Biochemist: The target is the uncharacterized Saccharomyces cerevisiae protein YDL144C: MSRILVIGAGGVGVITALSLWLKKESDVSLVVRSDYDRVLKHGYTIESCDYGRLEGWRPHHIYSSVEDAASAADNQGYNYIVVTTKNIIDGPVNSRVSNIIRPVLEKNKELHGPQLTTHILLVQNGIDIEKEIWAEFPREQYRYTVLSGIQLIGSTKIGSGHISQVGQDHLSCGAFDPQDAAAIQAANDFVRMYSNEGQNFVEFDPRVRYSRWKKLLYNAAINTSTALVGLDVPRCLEFGVNKKSTEIEVFHPAMREIIAIAASEGIIIEEEFITMFTEITRKKVFKPSMCVDCEKGQLMELEVILGNPIRIAKRNGVATPTLSILYNLLVLVQAKLKERKGLLKFDEKTATLVDE

The starting binder is a nanobody: QLQLVESGGGLVQAGGSLRLSCTASGSTEAMGWFRQGPGKEREFVAVISGSGGRTYYVDSVKGRFTISRDNAKNTLYLQMNSLKSEDTAVYYCAARGYEGWSFDYWGKGTRVTVSS

Predicted complex (target, then binder):
């Protein structure tokens, strides 16, 4: 029976833990931070279009921190670490994925040495998200694989211990390194452990980098634009000049730039996806995840969605006029959010940042 | 490790044609062409998939350049037609390995000069 630690108890993380728990093939642990006491005492209330309504639900184990999960006296080592947190690489250092997972990797190594290969599944948006893991954990010292989870789900925490899932769960899981047989096996095993007899849609992804660049068309053009202006997709499209300027002058050029950047990395995305992603949410009156995060006062996944592709473009000599404008304006929005959170301080007497 | 050797560069008049070749020492996934003009940064030009079935070109060369490959010979080609003075550059062959990262393998380049 696989021991699985899910890190992040937002809408995605809780549904991930629930799906694994329902399959009854895994020992499921969840890290629950702000809601820990509430969930310990009363469990979760879950309203799911896939799994129905549950009251008082808990996975097999809950912890208030990753450190507590790693140091628990009954910890026998985790086979999978599933990271569902937002990846804010320009945020606090302790929020870096490598720092978040390090206590578990160290404990697994202490308990089992080379006998346990740790499967790190990143269920996070963006590109180049795996590179930090490879840089921080040398393969000669640690036994692990890095897996990609692309999850298309409409799941939200609507209150303390309350999860609402209105969009069906679609998960694509694969290996970041397509030559790593252990990673490929682990991804296929996770697909089986996550699958719930047609209640969700789960598949193995043989081309993880292609899938992430393709999803980036939507994230880099639409998530970013809606976050910048605070509007849902239908309003962005209808409010444009002649009801056309948003898609013609913003969405499509941004998506074409992503396609060019992916191509400069050897990943060819068909231009038909520009139309597909523009149309997929045209009639859906709700806000993409980055817009929602911004309105909640939460930091955005700005660097993995826009910063990383722009840095690749600069390295490869690809022009990104549309993405660069979006990025630089969103850097200011991110700074405003950081200031509100006390992570950035401006001295109004000198009109300068306070060095900290 | 994997080695790439370009050939076929030279001097050509504007409006003319030139064909570049790049021979790899082994099998590759995607392959591509980059170029660096005088006083400019290296820039992406075109890419072809490992199988050869899919291609992409930057707008400045679309319709004029054709990328192709012969996997039996481990050779990449760039057919350059309707050449312009702006196409003057050192052209670099690049290859992506099966690990799926970026273009990690590069040739030393072949010089193309387009005279008016």
């Amino acid at each position: 029976m696989s021991r699985i630690l899910v890190i992040g108890a937002g809408g995605v993380g809780v549904i991930t833990a629930l799906s694994l728990w329902l399959k009854k093939e895994s020992d499921v642990s969840l890290v629950v931070r702000s809601d820990y006491d509430r969930v310990l005492k009363h469990g979760y209330t879950i309203e799911s279009c896939d799994y129905g309504r549950l009251e008082g639900w808990r996975p097999h184990h809950i912890y208030s921190s990753v450190e507590d999960a790693a140091s628990a006296a009954d910890n026998q080592g985790y086979n999978y670490i599933v990271v569902t947190t937002k990846n804010i690489i320009d945020g606090p250092v302790n929020s870096r994925v490598s720092n978040i997972i390090r206590p578990v990797l160290e404990k697994n190594k202490e308990l089992h040495g080379p006998q346990l290969t740790t499967h790190i599944l990143l269920v996070q948006n963006g590109i180049d998200i795996e590179k930090e893991i490879w840089a921080e954990f040398p393969r000669e010292q640690y036994r692990y694989t890095v897996l990609s989870g692309i999850q298309l789900i409409g799941s939200t925490k609507i209150g303390s211990g309350h999860i609402s899932q209105v969009g069906q769960d679609h998960l694509s899981c694969g290996a970041f390194d397509p030559q790593d047989a252990a990673a490929i096996q682990a991804a296929n095993d996770f697909v089986r452990m996550y699958s719930n007899e047609g209640q969700n849609f789960v598949e193995f992804d043989p081309r993880v980098r292609y899938s992430r660049w393709k999803k980036l068309l939507y994230n880099a053009a639409i998530n970013t634009s809606t976050a910048l202006v605070g509007l849902d997709v239908p309003r962005c499209l209808e409010f444009g000049v002649n009801k056309k300027s948003t898609e013609i002058e913003v969405f499509h050029p941004a998506m074409r730039e992503i396609i060019a950047i992916a191509a400069s990395e050897g990943i060819i995305i068909e231009e038909e996806f520009i139309t597909m992603f523009t149309e997929i949410t045209r009639k859906k009156v709700f806000k993409p995840s980055m817009c929602v995060d911004c309105e909640k006062g939460q930091l955005m996944e700005l660097e993995v969605i826009l910063g990383n592709p722009i840095r690749i473009a600069k390295r490869n000599g690809v022009a990104t006029p549309t993405l660069s404008i979006l990025y630089n304006l969103l850097v200011l929005v991110q700074a405003k959010l950081k200031e509100r959170k006390g992570l950035l301080k401006f001295d109004e007497k000198t009109a300068t940042l306070v060095d900290e | 490790q994997l080695q790439l050797v370009e050939s076929g560069g030279g001097l050509v008049q504007a409006g003319g044609s030139l064909r570049l070749s790049c021979t790899a020492s082994g099998s590759t996934e995607a392959m591509g062409w980059f170029r660096q003009g005088p006083g400019k940064e290296r820039e992406f030009v075109a890419v072809i998939s490992g199988s050869g079935g899919r291609t992409y070109y930057v707008d400045s060369v679309k319709g004029r350049f054709t990328i192709s490959r012969d996997n039996a010979k481990n050779t990449l080609y760039l057919q350059m037609n309707s050449l312009k003075s702006e196409d003057t550059a050192v052209y670099y062959c690049a290859a992506r390995g099966y690990e799926g990262w970026s273009f990690d393998y590069w040739g030393k380049g072949t010089r193309v000069t387009v005279s008016s």

Where do they meet?

Structural biologist: Binder Phe44, Val47, Tyr56 and Phe103 cover a target helix and loop spanning Ile259 to Ile268. Binder Arg54 pairs with target Glu270, and binder Trp101 lies against target Trp134. Numbering is sequential, not an antibody scheme, and every residue numbered above 116 is the target's. All structures, and all verdicts on binding, are computed rather than measured.

Biochemist: What does S49N+G50P+R54K do?

Structural biologist: Ser49 grazes Ile268, and Gly50 has no lasting contact. Arg54, besides its salt bridge, touches Ile268 and hydrogen-bonds to its backbone, near the like-charged Arg207. Predicted stability is essentially unchanged, so the start remains the running best. Lys54 keeps the bridge but loses both the hydrogen bond and the approach to Arg207, which may cancel out.

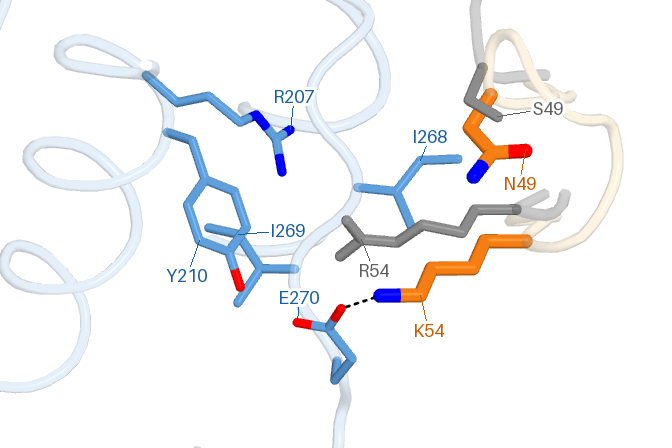
R54K and S49N near target Arg207, Ile268 and Glu270, with old side chains gray, new ones orange and target residues blue. The close-ups each come from a single predicted structure, whose polar contacts are dashed; only those that persist from model to model count as bonds in the text.

Biochemist: And S27F+A30S+R54K?

Structural biologist: Ser27 has no steady partner, Ala30 rests on Gly266, and Arg54 is as before. This design is predicted to destabilize the complex slightly and is dropped. Ser30 adds a hydrogen bond to the Gly266 backbone, Lys54 loses the one to Ile268, and Phe27 finds no partner, leaving no clear cause.

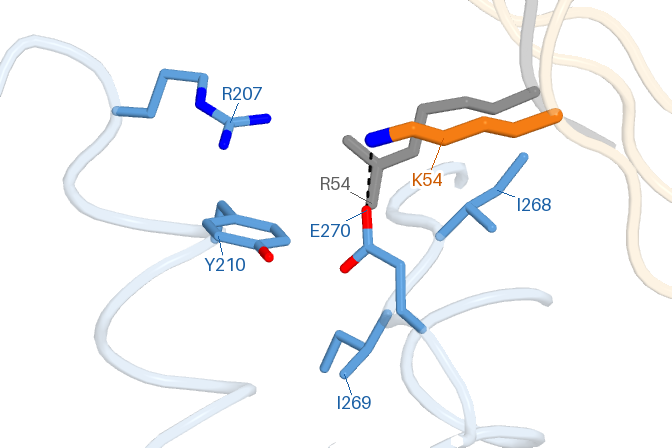
R54K beside target Arg207, Ile268 and Glu270.

Biochemist: What about R54K+E99P?

Structural biologist: Arg54 pairs with Glu270, while Glu99 only brushes Gln179. Together the replacements are predicted to stabilize the complex, giving a new running best. Lys54 retains the salt bridge, Pro99 settles against Gln179, and Trp101 gains Phe176. Better loop packing may contribute, though neither replacement is tested alone.

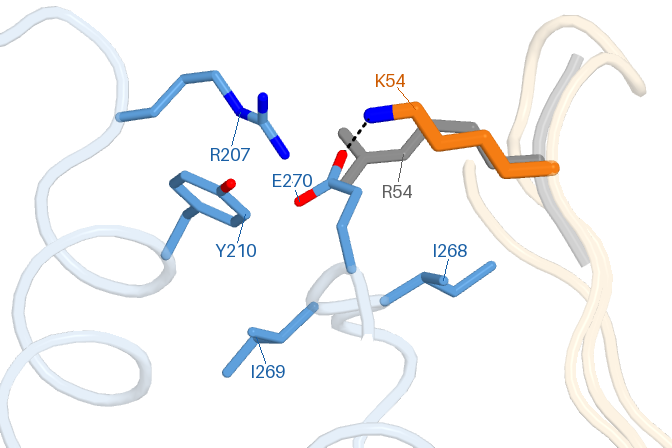
R54K with target Arg207, Ile268 and Glu270.

Biochemist: From there, K54Q+Y98Q+P99W?

Structural biologist: Lys54 bridges to Glu270, Tyr98 skims Gln179, and Pro99 leans on it. The design is predicted to destabilize the complex greatly and is discarded. Gln54 offers Glu270 only a hydrogen bond, Gln98 loses contact, and Trp99 engages Pro178 and Gln179. Losing the charge pair could be costly, but the loop replacements may share responsibility.

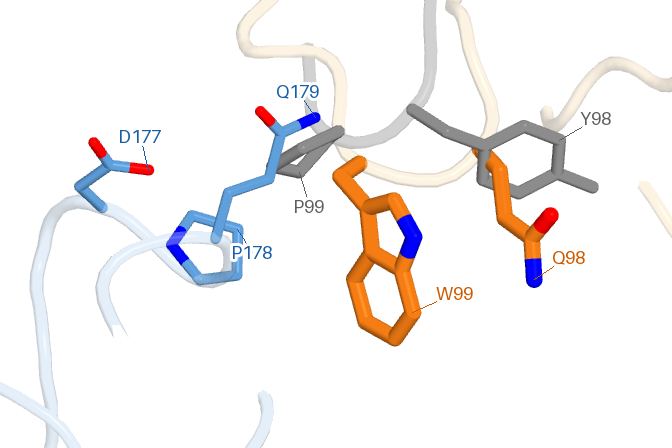
P99W and Y98Q near target Asp177, Pro178 and Gln179.

Biochemist: What about P99H alone?

Structural biologist: Pro99 sits against Gln179. Histidine is predicted to preserve stability, and the running best stands. His99 only grazes Asp177, Pro178 and Gln179, suggesting that proline's ring and packing are dispensable.

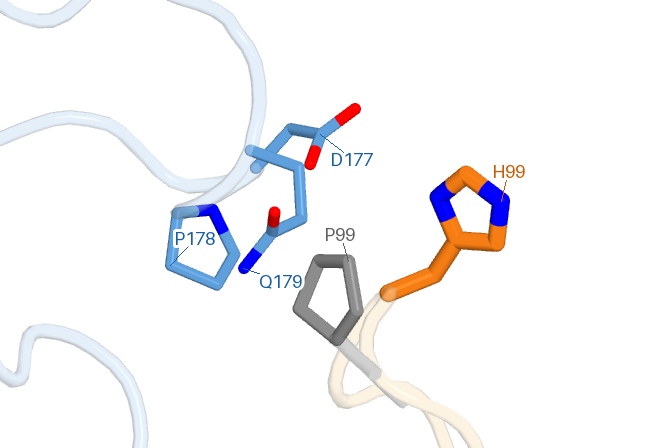
P99H beside target Asp177, Pro178 and Gln179.

Biochemist: How does A30S+P99E+W101Y fare?

Structural biologist: Ala30 touches Gly266, Pro99 touches Gln179, and Trp101 lies among Trp134, Phe176, Asp177 and Arg209. Predicted to stabilize the complex slightly, this becomes the running best. Ser30 hydrogen-bonds to the Gly266 backbone, and Tyr101 to Glu130 and the Phe176 backbone. These bonds may outweigh the looser contact of Glu99.

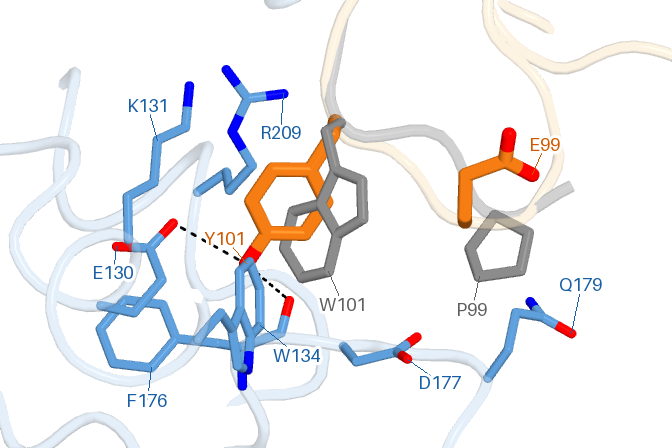
W101Y and P99E among target Glu130, Trp134, Phe176 and Gln179.

Biochemist: And E99S+Y101W?

Structural biologist: Glu99 skims Asp177 and Gln179, while Tyr101 makes those hydrogen bonds. Little change in stability is predicted, so neither replacement is kept. Ser99 meets Gln179, and Trp101 still bonds to Glu130, trading the Phe176 hydrogen bond for contact with Lys131. Either aromatic seems to fit.

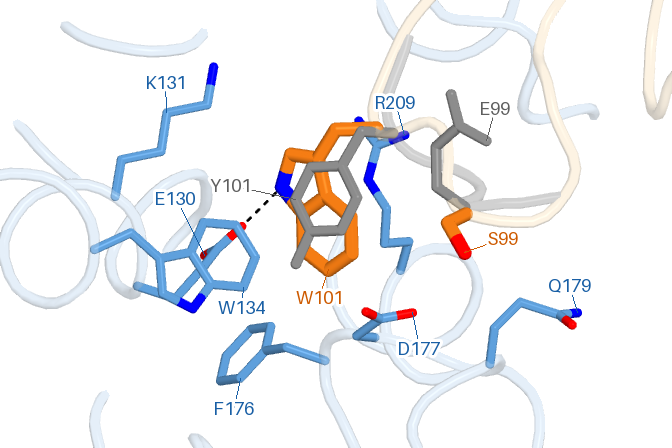
Y101W and E99S near target Glu130, Lys131, Trp134 and Gln179.

Biochemist: What happens with G50D+E99Y+Y101R?

Structural biologist: Gly50 lacks a partner, Glu99 makes glancing contacts, and Tyr101 nestles among Glu130, Trp134, Phe176 and Arg209. Predicted stability stays level, and the running best holds. Asp50 stays free, Tyr99 lies against Pro178 and Gln179, and Arg101 forms a salt bridge with Asp177, perhaps compensating for the lost aromatic contacts.

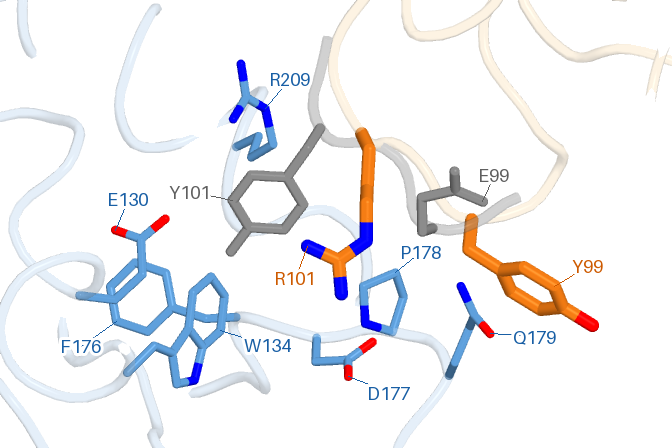
Y101R and E99Y near target Trp134, Asp177, Pro178 and Gln179.

Biochemist: And S27D+G50D+E99R+Y101R?

Structural biologist: Ser27 and Gly50 have no steady contacts, and Glu99 and Tyr101 sit as just described. This combination is predicted to stabilize the complex slightly and is carried forward. Arg99 pairs with Asp177 and Arg101 with Asp128, while neither new aspartate engages the target. Matching these acidic target residues plausibly helps, although Arg101 also approaches the positive Lys131 and Arg209.

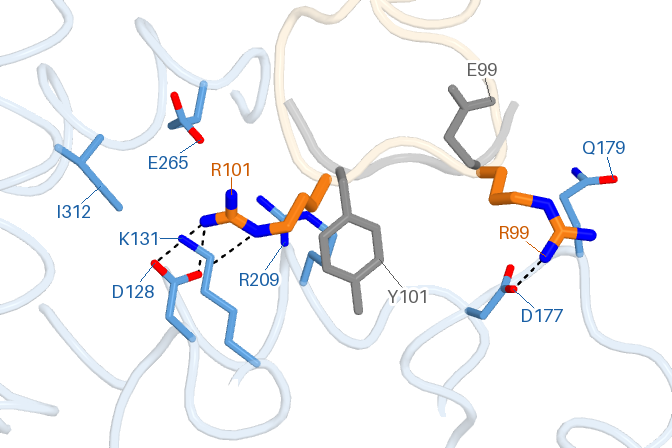
Y101R and E99R with target Asp128, Lys131, Asp177 and Arg209.

Biochemist: What of E29N+V47I+K54R+Y98E?

Structural biologist: Glu29 grazes Gly266, Val47 covers Ala263, Gly266 and Ile268, Lys54 pairs with Glu270, and Tyr98 touches Gln179. The set is predicted to destabilize the complex slightly and is left behind. Ile47 keeps valine's partners, but Asn29 and Glu98 lose contact, and the salt bridges from binder positions 54 and 99 disappear, possibly explaining the decline.

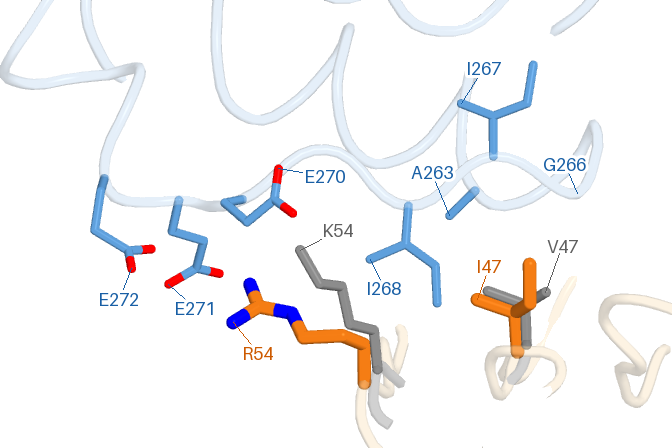
V47I and K54R near target Ala263, Gly266, Ile268 and Glu270.

Biochemist: How about D27S+V58I+Y98W+R99S?

Structural biologist: Asp27 and Val58 lack steady partners, Tyr98 rests on Gln179, and Arg99 bridges to Asp177. These replacements are predicted to stabilize the complex slightly and enter the running best. Trp98 keeps the Gln179 contact, Ser99 hydrogen-bonds to Asp177, and Ser27 and Ile58 remain unengaged. The contacts do not readily explain the gain.

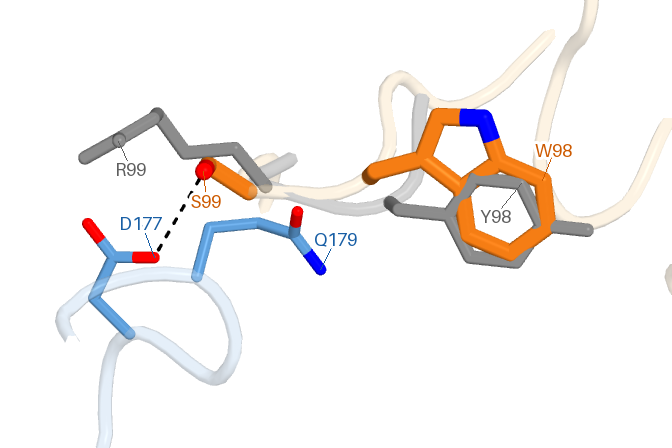
R99S and Y98W beside target Asp177 and Gln179.

Biochemist: What does W98T+F103S do?

Structural biologist: Trp98 touches Gln179, and Phe103 lies across Ser264, Glu265 and Gly266. The pair is predicted to destabilize the complex slightly, so both aromatics stay. Thr98 still reaches Gln179, whereas Ser103 loses contact, making the missing phenyl ring the likelier cause.

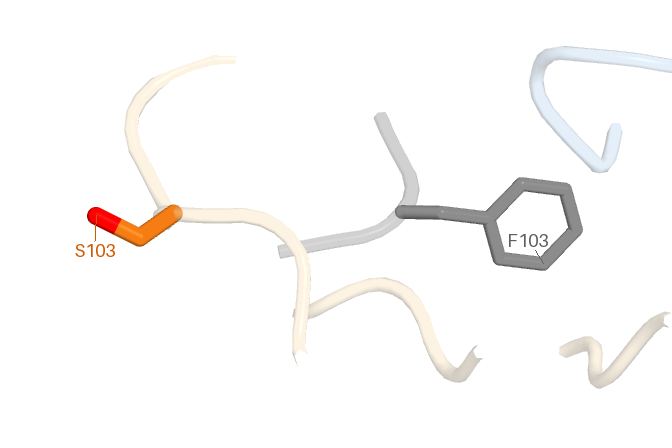
F103S, with the old binder superimposed on the new pose.

Biochemist: And K54R+I58V?

Structural biologist: Lys54 contacts Ile268 and Glu270, while Ile58 has no steady partner. The prediction is about neutral, leaving the running best in place. Arg54 keeps the salt bridge and adds a hydrogen bond to the Ile268 backbone, so either positive side chain appears to serve.

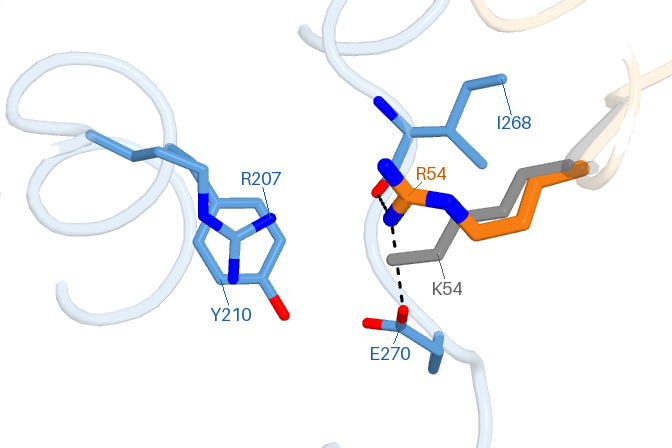
K54R near target Arg207, Ile268 and Glu270.

Biochemist: What about I58V+S99G+G100S?

Structural biologist: Ile58 is unengaged, Ser99 hydrogen-bonds to Asp177, and Gly100 brushes Arg209. The complex is predicted to be about as stable, and nothing is adopted. Gly99 loses that bond, and Ser100 still only brushes Arg209. A new hydrogen bond from binder Arg96 to the Glu265 backbone may compensate.

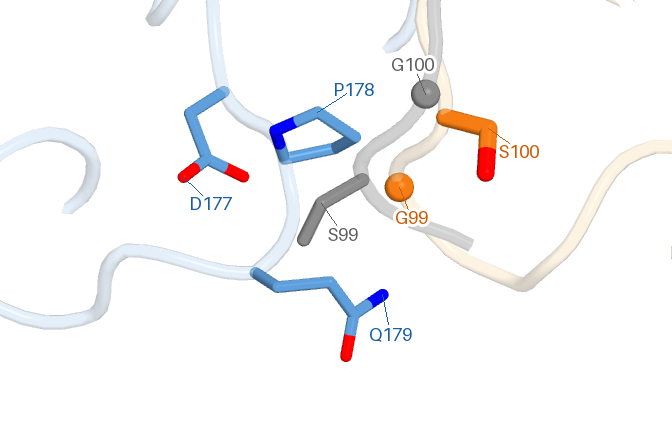
S99G and G100S beside target Asp177, Pro178 and Gln179.

Biochemist: Which design is best overall?

Structural biologist: The one carrying A30S+G50D+R54K+V58I+Y98W+E99S+W101R. Relative to the start it is predicted to stabilize the complex greatly, and its interface is modelled with confidence.

Its sequence is: QLQLVESGGGLVQAGGSLRLSCTASGSTESMGWFRQGPGKEREFVAVISDSGGKTYYIDSVKGRFTISRDNAKNTLYLQMNSLKSEDTAVYYCAARGWSGRSFDYWGKGTRVTVSS

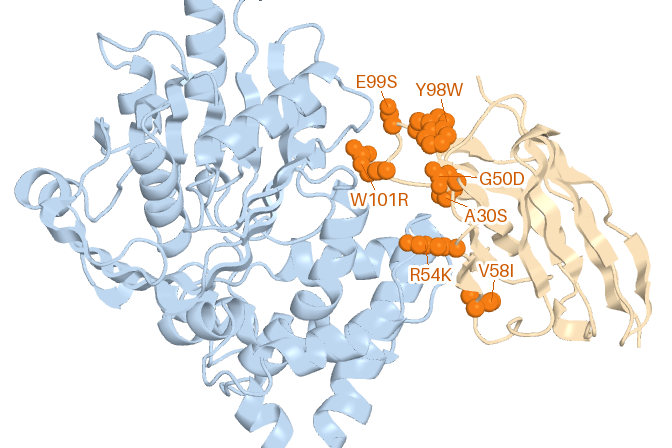
The whole final complex, with the target pale blue, the binder pale orange and side chains differing from the start as orange spheres.

Biochemist: So what does this target want from a binder?

Structural biologist: The predictions favor hydrophobic cover over target Ile259 to Ile268 and Asn316 to Val318, supplied by binder Phe34, Phe44, Val47, Tyr56 and Phe103, although only positions 47 and 103 are varied. Beside this, they favor lysine or arginine at 54 facing Glu270, and accommodate serine at 30 bonding to the Gly266 backbone.

The binder loop from 98 to 101 is more permissive. In the best design, Trp98 meets Gln179, Ser99 bonds to Asp177, and Arg101 pairs with Glu130 while lying against Trp134. Position 99 accepts many side chains, and 101 takes large aromatics or arginine. The changes to avoid, each seen only alongside other replacements, appear to be removing the charge at 54, stripping the ring from 103, and giving up the aromatic at 98.